Biochemist: The target is the chemotaxis protein CheW from Halobacteria: MSAPAESTDTPQRTRAVTFELQGDHYCVASSRITSVLSIGDCSAVLEASDPWYAGEISTDDGRIRVLDLSRVFASATRTLERPEVPKLIVFDVTDDDGAHYGWLVDDVGVSQQVDRQRLERTAGGMSFISGTVTLDGHEHLWLDEASIHES

The starting minibinder is: GYELEYYYDDDDGYYSFRARWEDDDDGREAILEGWKDDDDDDLFVEYIRDDSRKFLTIRVDDYDREELDELAREMVELAPRDDDAFLREYAQ

Predicted complex (target, then binder):
Amino acid sequence: MSAPAESTDTPQRTRAVTFELQGDHYCVASSRITSVLSIGDCSAVLEASDPWYAGEISTDDGRIRVLDLSRVFASATRTLERPEVPKLIVFDVTDDDGAHYGWLVDDVGVSQQVDRQRLERTAGGMSFISGTVTLDGHEHLWLDEASIHES
Amino acid sequence: GYELEYYYDDDDGYYSFRARWEDDDDGREAILEGWKDDDDDDLFVEYIRDDSRKFLTIRVDDYDREELDELAREMVELAPRDDDAFLREYAQ
């Protein structure tokens, strides 16, 4: 579905960060991302009972509420394989207690400009998924960060 | 030294730059990239090192190409020399 010529309220291109969860490819708009950090010891996060609130990490710029995204999106029947150095995608969005949201992911790729016309919205999906886009030969699920952070 | 390349596309209406250098502290590669759509008032910048990336938004209302090139050069002159000063100046 191609969009009609839109006003300045909806840009034609969006910069997105790509990332991986358990070998699958994802992306998210980078406009609310402040940083990506390498995490050397995430054992406490992996053992937390609630993947939507898998503890907090303190940094120089504030507290980060961790979402263990592999558990949020993984099949319940699949054993997760964790990387040696997972990444934390940190957003400038905070919860009610002032902690920034951070997504624990397996790896983070390069940022890319994405033409909005390439976003395919034909499949009915979870409210957190904006659609799919093919980048560098791989299908990526485009996640809606606002919906994830409002859950 | 650093390597700095600019790119702009009049037909598609965007500007970008990319700079690379070796980090003096550990000899690893550092990258500074920026991007701006002609219709946007903001330049989005990524400052990439092995253990972190910082994402910056810089207001550049009505900058032309030469002004964007000069801003990129100013950032690339500062970041390799003094990382903390760079972040204080450009991170908001």
């Amino acid at each position: 579905m191609s969009a009609p010529a839109e006003s300045t309220d909806t840009p034609q291109r969006t910069r997105a960060v790509t990332f991986e969860l358990q070998g699958d490819h994802y992306c998210v708009a980078s406009s609310r991302i402040t940083s990506v950090l390498s995490i050397g010891d995430c054992s406490a996060v992996l053992e937390a009972s609630d993947p939507w609130y898998a503890g907090e990490i303190s940094t120089d710029d504030g507290r980060i509420r961790v979402l263990d995204l592999s558990r949020v999106f993984a099949s319940a029947t699949r054993t997760l394989e964790r990387p040696e150095v997972p990444k934390l995608i940190v957003f400038d969005v905070t919860d009610d207690d002032g902690a920034h949201y951070g997504w624990l992911v397996d790896d983070v790729g390069v940022s890319q400009q994405v033409d909005r016309q390439r976003l395919e919205r034909t499949a009915g999906g979870m409210s957190f998924i904006s659609g799919t886009v093919t980048l560098d030969g791989h299908e990526h699920l485009w996640l809606d960060e606002a919906s994830i952070h409002e859950s | 030294g650093y390597e700095l390349e600019y790119y702009y596309d009049d037909d598609d209406g965007y500007y970008s730059f990319r700079a690379r250098w070796e980090d003096d502290d550990d000899g690893r590669e550092a990258i500074l990239e920026g991007w701006k759509d002609d219709d946007d008032d903001d330049l989005f910048v990524e400052y990439i090192r092995d253990d972190s990336r910082k994402f910056l938004t810089i207001r550049v209302d009505d900058y032309d190409r030469e002004e964007l090139d000069e801003l990129a050069r100013e950032m690339v002159e500062l970041a390799p020399r003094d990382d903390d000063a760079f972040l204080r100046e450009y991170a908001q």

How does it sit?

Structural biologist: Every structure and binding outcome here is a computer prediction, not a measurement. The binder's fifth strand pairs with a target strand, R53 and F55 making backbone hydrogen bonds to target V36 and T34. The F55 ring nestles among target residues including V17 and I33. Binder E33, D37 and K54 form salt bridges with target R15, R13 and D61, respectively. This design is the parent until a trial improves on it.

Biochemist: How is binding affected by S52E+K54R?

Structural biologist: Negatively, in the prediction. On the fifth strand, S52 only grazes the target, whereas E52 rests against target L37. R54 keeps the bridge to target D61 and adds contact with S35. These gains don't explain the decline.

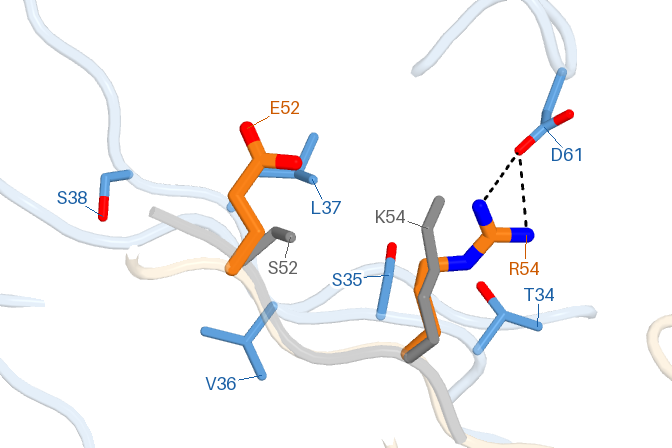
S52E+K54R near target S35, L37 and D61, with old side chains gray, new ones orange and target residues blue. Throughout, dashed lines are the polar contacts of just the one model drawn; only those that persist from model to model count as bonds in the text.

Biochemist: Does D37F+F55Y weaken or strengthen binding?

Structural biologist: It greatly weakens predicted binding, leaving no reliable pose. Loop position 37 loses the charge that paired with target R13, and tyrosine brings a hydroxyl into F55's largely nonpolar site. Either could hurt.

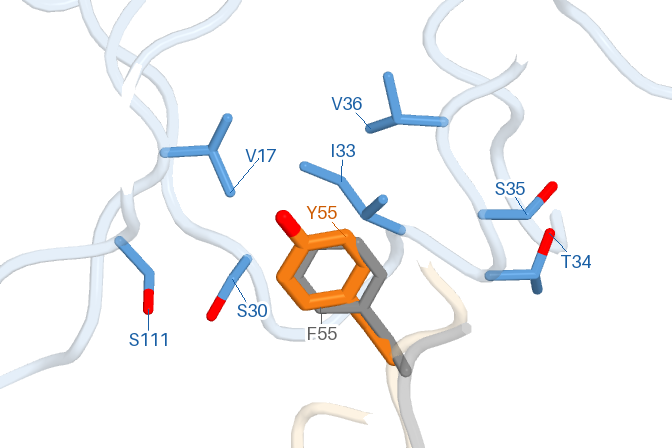
F55Y beside target V17, I33 and T34.

Biochemist: Does D12N+E46L+R53I retain, exceed or fall short of the parent's binding?

Structural biologist: It is predicted to fall far short, with no dependable placement. Leucine cannot replace the hydrogen bond from fourth-strand E46 to target S111, though the other mutations may matter too.

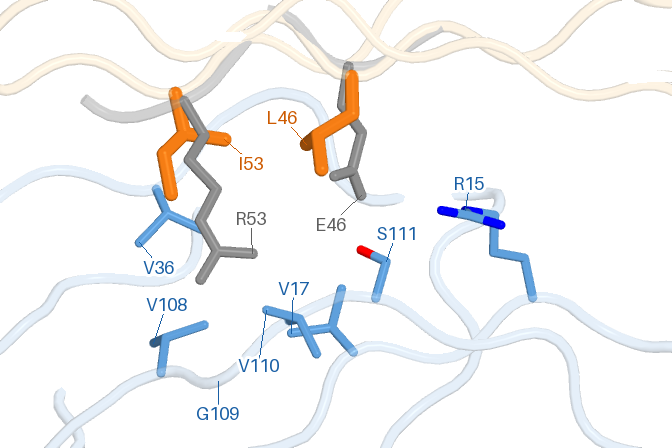
E46L+R53I overlaid on the parent's pose, near target V36, G109 and S111.

Biochemist: Would K54A+F55M make the binder better?

Structural biologist: Probably not; it looks far worse, and its modelled position is uncertain. Alanine cannot bridge to target D61, and flexible methionine may replace the F55 ring poorly.

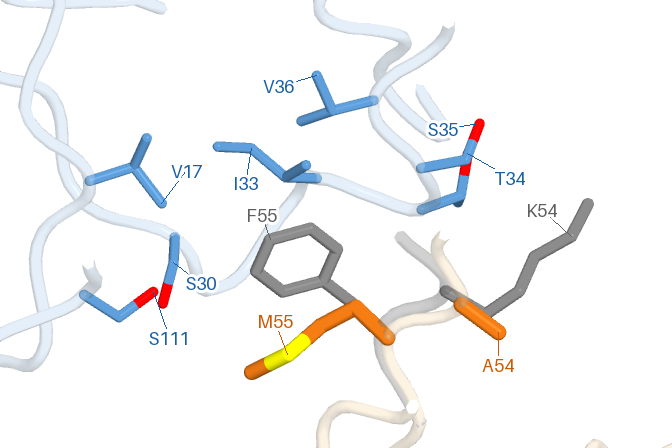
K54A+F55M overlaid on the parent's pose, near target V17 and I33.

Biochemist: With E46K+D51S+K54N, would you call the binder stronger or weaker?

Structural biologist: Much weaker, as computed, with no convincing pose. The charge facing target S111 reverses, and the one pairing with target D61 disappears. Loop residue D51 bonded to target S38 through its backbone, so serine's effect is less clear.

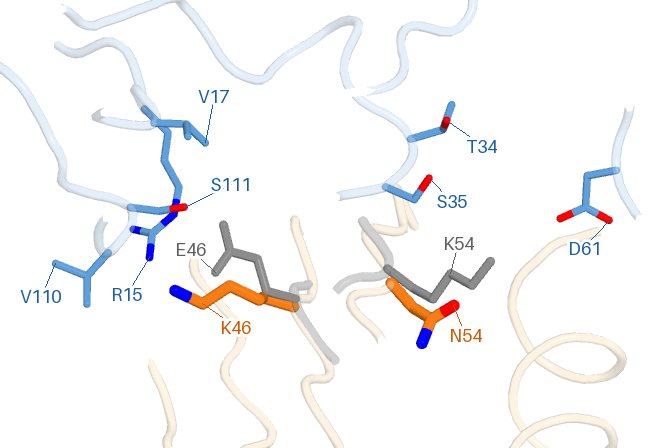
E46K+K54N overlaid on the parent's pose, near target D61 and S111.

Biochemist: What does D12E+W35N+K54N do to binding?

Structural biologist: Predicted binding drops sharply, and no clear arrangement emerges. Third-strand W35 lay against target Q113; losing that broad ring, or K54's salt bridge, could be responsible.

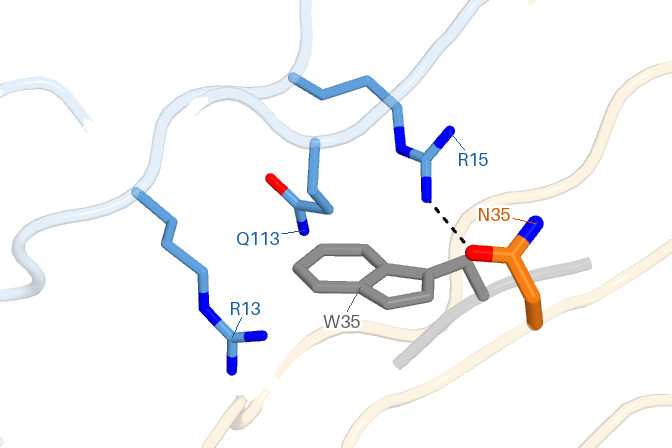
W35N near target R13, R15 and Q113.

Biochemist: Does E46I+F55I strengthen or weaken binding?

Structural biologist: It weakens it severely in the model, leaving the pose unresolved. Isoleucine offers neither E46's hydrogen bond to target S111 nor F55's flat face, and both may count.

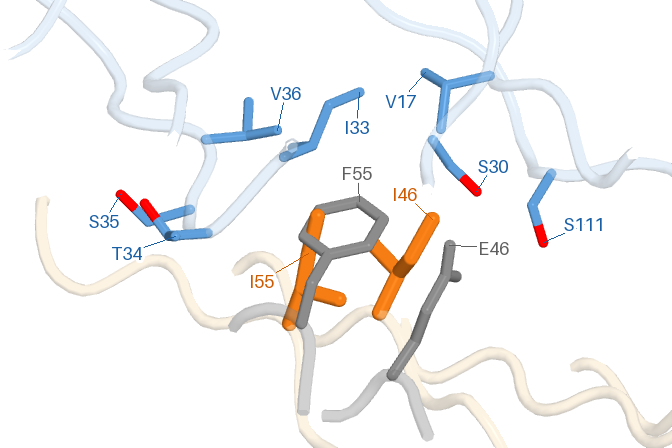
E46I+F55I near target V17, I33 and S111.

Biochemist: Does R53H+K54R match, exceed or trail the parent?

Structural biologist: It far exceeds it in predicted binding and becomes the parent. H53 keeps the backbone bond to target V36 and trades arginine's bond to target G109 for packing against V36 and V108. R54 loses the bridge to target D61, while binder Y14 gains a hydrogen bond to target Q113, and W35 shifts to target R15. A compact ring plausibly suits those valines, but neither mutation is isolated.

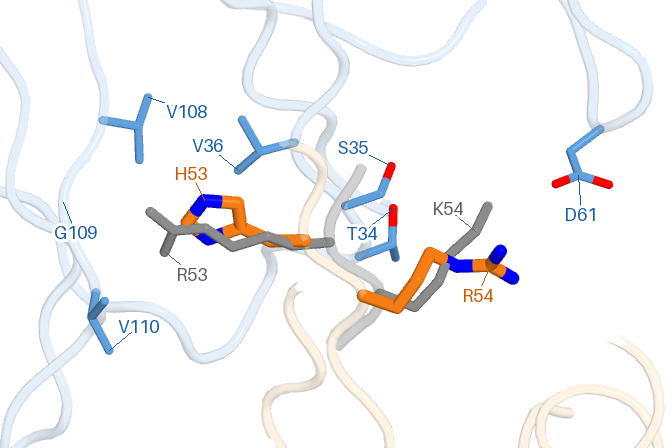
R53H+K54R near target V36, D61 and V108.

Biochemist: Would I48V+M75K improve this parent?

Structural biologist: Probably not; the prediction is far worse, without a trustworthy pose. Fourth-strand I48 touched target V110, which shorter valine may struggle to reach. Helix residue M75 had no stable target contact, so lysine might act through the fold.

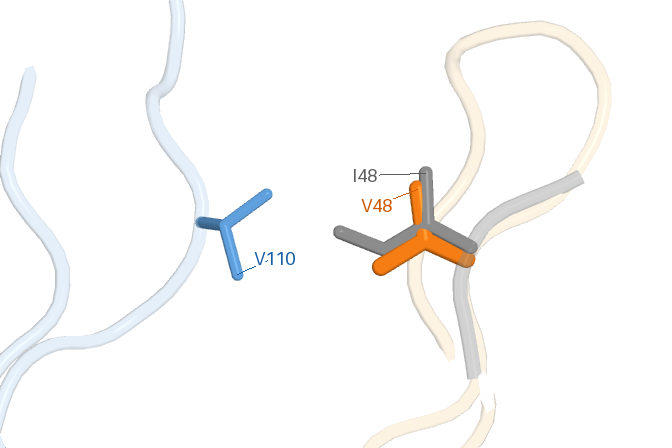
I48V beside target V110.

Biochemist: Would I48M+S52V give a stronger or weaker binder?

Structural biologist: Weaker, by prediction. M48 still meets target V110, but V52 loses serine's faint contact with target V36. Bonds from binder D37 to target R13 and binder D51 to target S38 also vanish, perhaps explaining the decline.

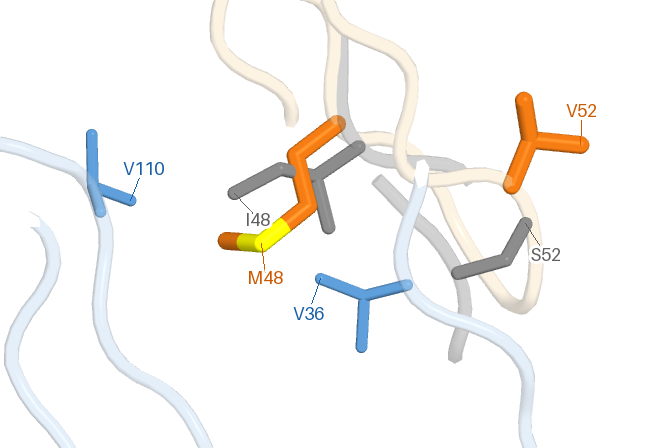
I48M+S52V near target V36 and V110.

Biochemist: How is binding affected by G13A+E33D?

Structural biologist: It isn't, really, in the model, so the parent stays. Second-strand G13 hardly engaged the target, and third-strand D33 preserves the bridge to target R15, suggesting that a shorter acid suffices.

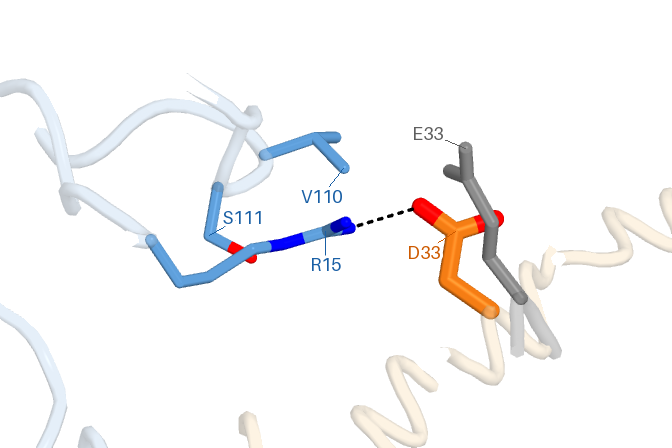
E33D near target R15.

Biochemist: Does S52E+F55L+A91G weaken or strengthen binding?

Structural biologist: It markedly weakens computed binding, and the binder cannot be placed reliably. Leucine may fill F55's site by target V17 and I33 poorly. Loop residue A91 had no lasting target contact, but neither accompanying mutation can be excluded.

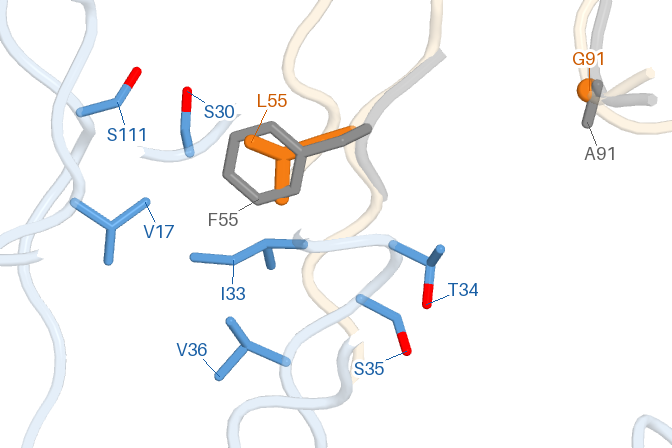
F55L+A91G, with target V17, I33 and T34.

Biochemist: Does D12P+W35Y retain, exceed or fall short of the parent's binding?

Structural biologist: It falls far short in the prediction. Proline removes loop residue D12's bridge to target R13. Y35 still contacts target R15 and adds Q113, but binder Y14 loses its hydrogen bond there. Those polar losses may outweigh the added packing.

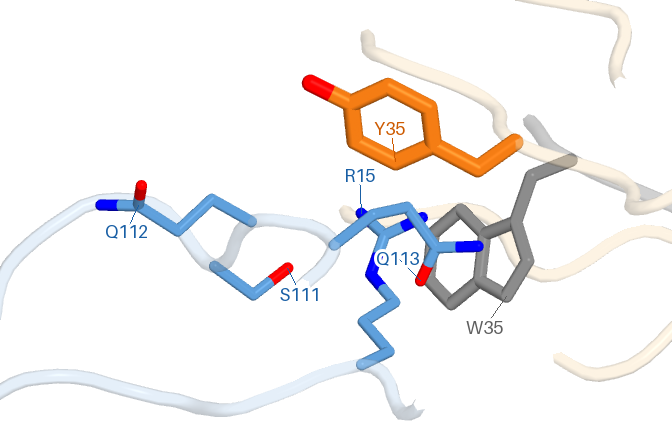
W35Y near target R15 and Q113.

Biochemist: Would Y14W+E46N make the binder better?

Structural biologist: Probably not; it models far worse, with no settled pose. Second-strand Y14 hydrogen-bonded to target Q113, and E46 to both backbone and side chain of target S111. A bulkier ring and a shorter amide may miss those partners.

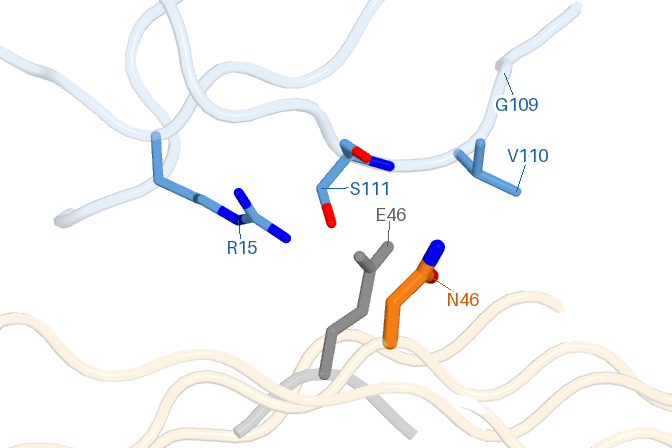
E46N near target V110 and S111.

Biochemist: Would you call I48V+M75K+L78E stronger or weaker?

Structural biologist: Much weaker, as predicted, and its placement is doubtful. It trims the side chain against target V110 and puts charges at two nonpolar helix positions lacking steady target contact, possibly disturbing the fold.

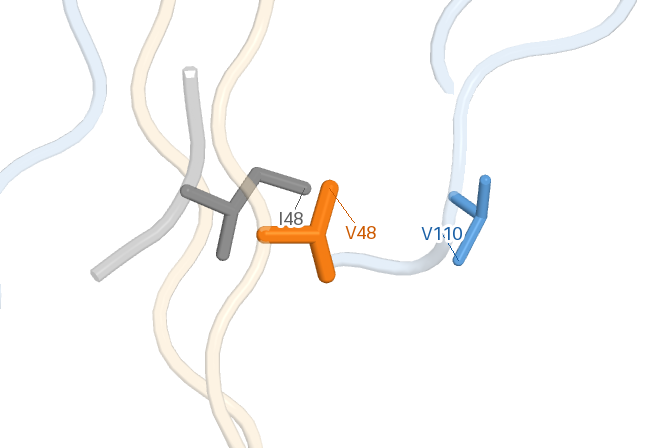
I48V next to target V110.

Biochemist: How does D12Y+W35D+F55S affect binding?

Structural biologist: Very negatively in the model, which finds no credible pose. The acid pairing with target R13 goes, as do the rings against target R15 and V17. Their effects cannot be separated.

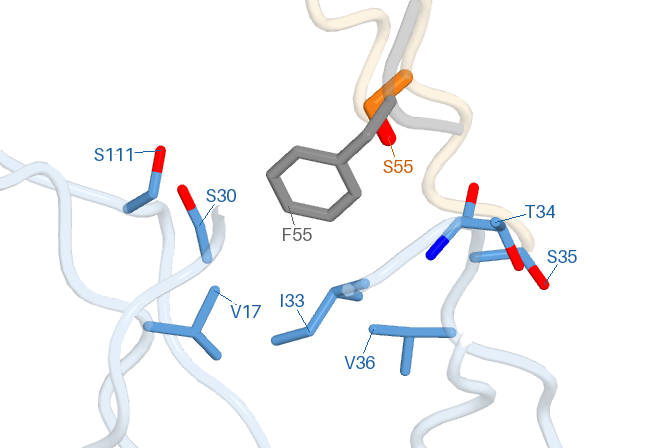
F55S overlaid on the parent's pose, near target V17 and I33.

Biochemist: Does Y14Q+W35D strengthen or weaken binding?

Structural biologist: It greatly weakens predicted binding. Q14 only brushes target R13 and Q113, where tyrosine packed. D35 bonds to target R15 and Q113, but binder E33 loses its own bridge to R15. The new polar contacts apparently cannot replace the aromatic surfaces.

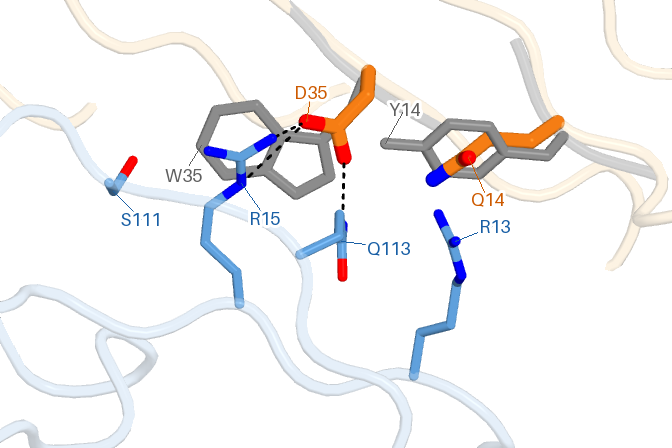
Y14Q+W35D near target R13, R15 and Q113.

Biochemist: Does G13D+F44E+S52E match, exceed or trail the parent?

Structural biologist: It exceeds it in predicted binding and is kept. Where serine skimmed target V36, E52 lies against target L37 and S38 and hydrogen-bonds to the S38 backbone. Strand residues D13 and E44 make no persistent target contact, though binder D9 gains a bridge to target R13. S52E also appeared in losing variants, so the credit belongs to the combination.

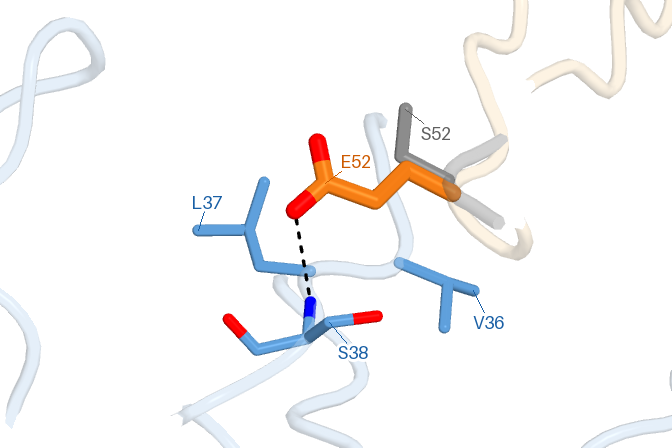
S52E beside target V36, L37 and S38.

Biochemist: Which design is best overall?

Structural biologist: The one carrying G13D+F44E+S52E+R53H+K54R, with a confidently modelled interface and far better predicted binding than the start: GYELEYYYDDDDDYYSFRARWEDDDDGREAILEGWKDDDDDDLEVEYIRDDEHRFLTIRVDDYDREELDELAREMVELAPRDDDAFLREYAQ

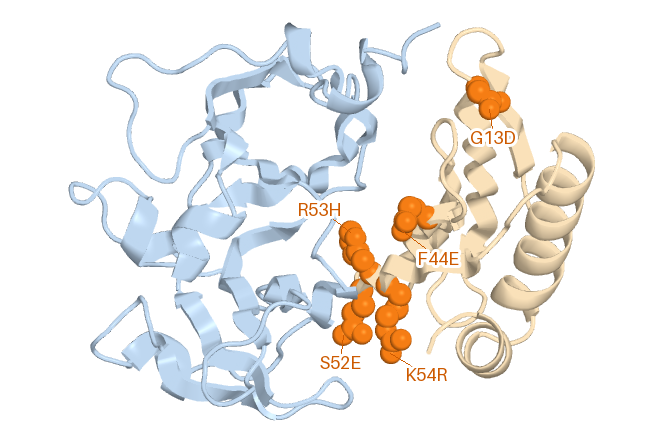
The final complex, target pale blue and binder pale orange, with side chains that differ from the start as orange spheres.

Biochemist: What does this target want from a binder?

Structural biologist: The predictions favor a strand paired with target T34 and V36, carrying phenylalanine at 55 against target V17 and I33, and histidine at 53 against target V36 and V108. Alongside, they favor nonpolar I48 on target V110, and aromatic Y14 and W35 on target Q113 and R15. Acids supply much of the rest: D9 and D12 for target R13, glutamate or aspartate at 33 for target R15, E46 for target S111 and, depending on context, E52 for target S38.

They argue against replacing binder F55 or E46, stripping the rings from 14 and 35, or combining a shorter residue at 48 with new helix charges. Because the mutations always came in groups, each single-position preference remains an inference.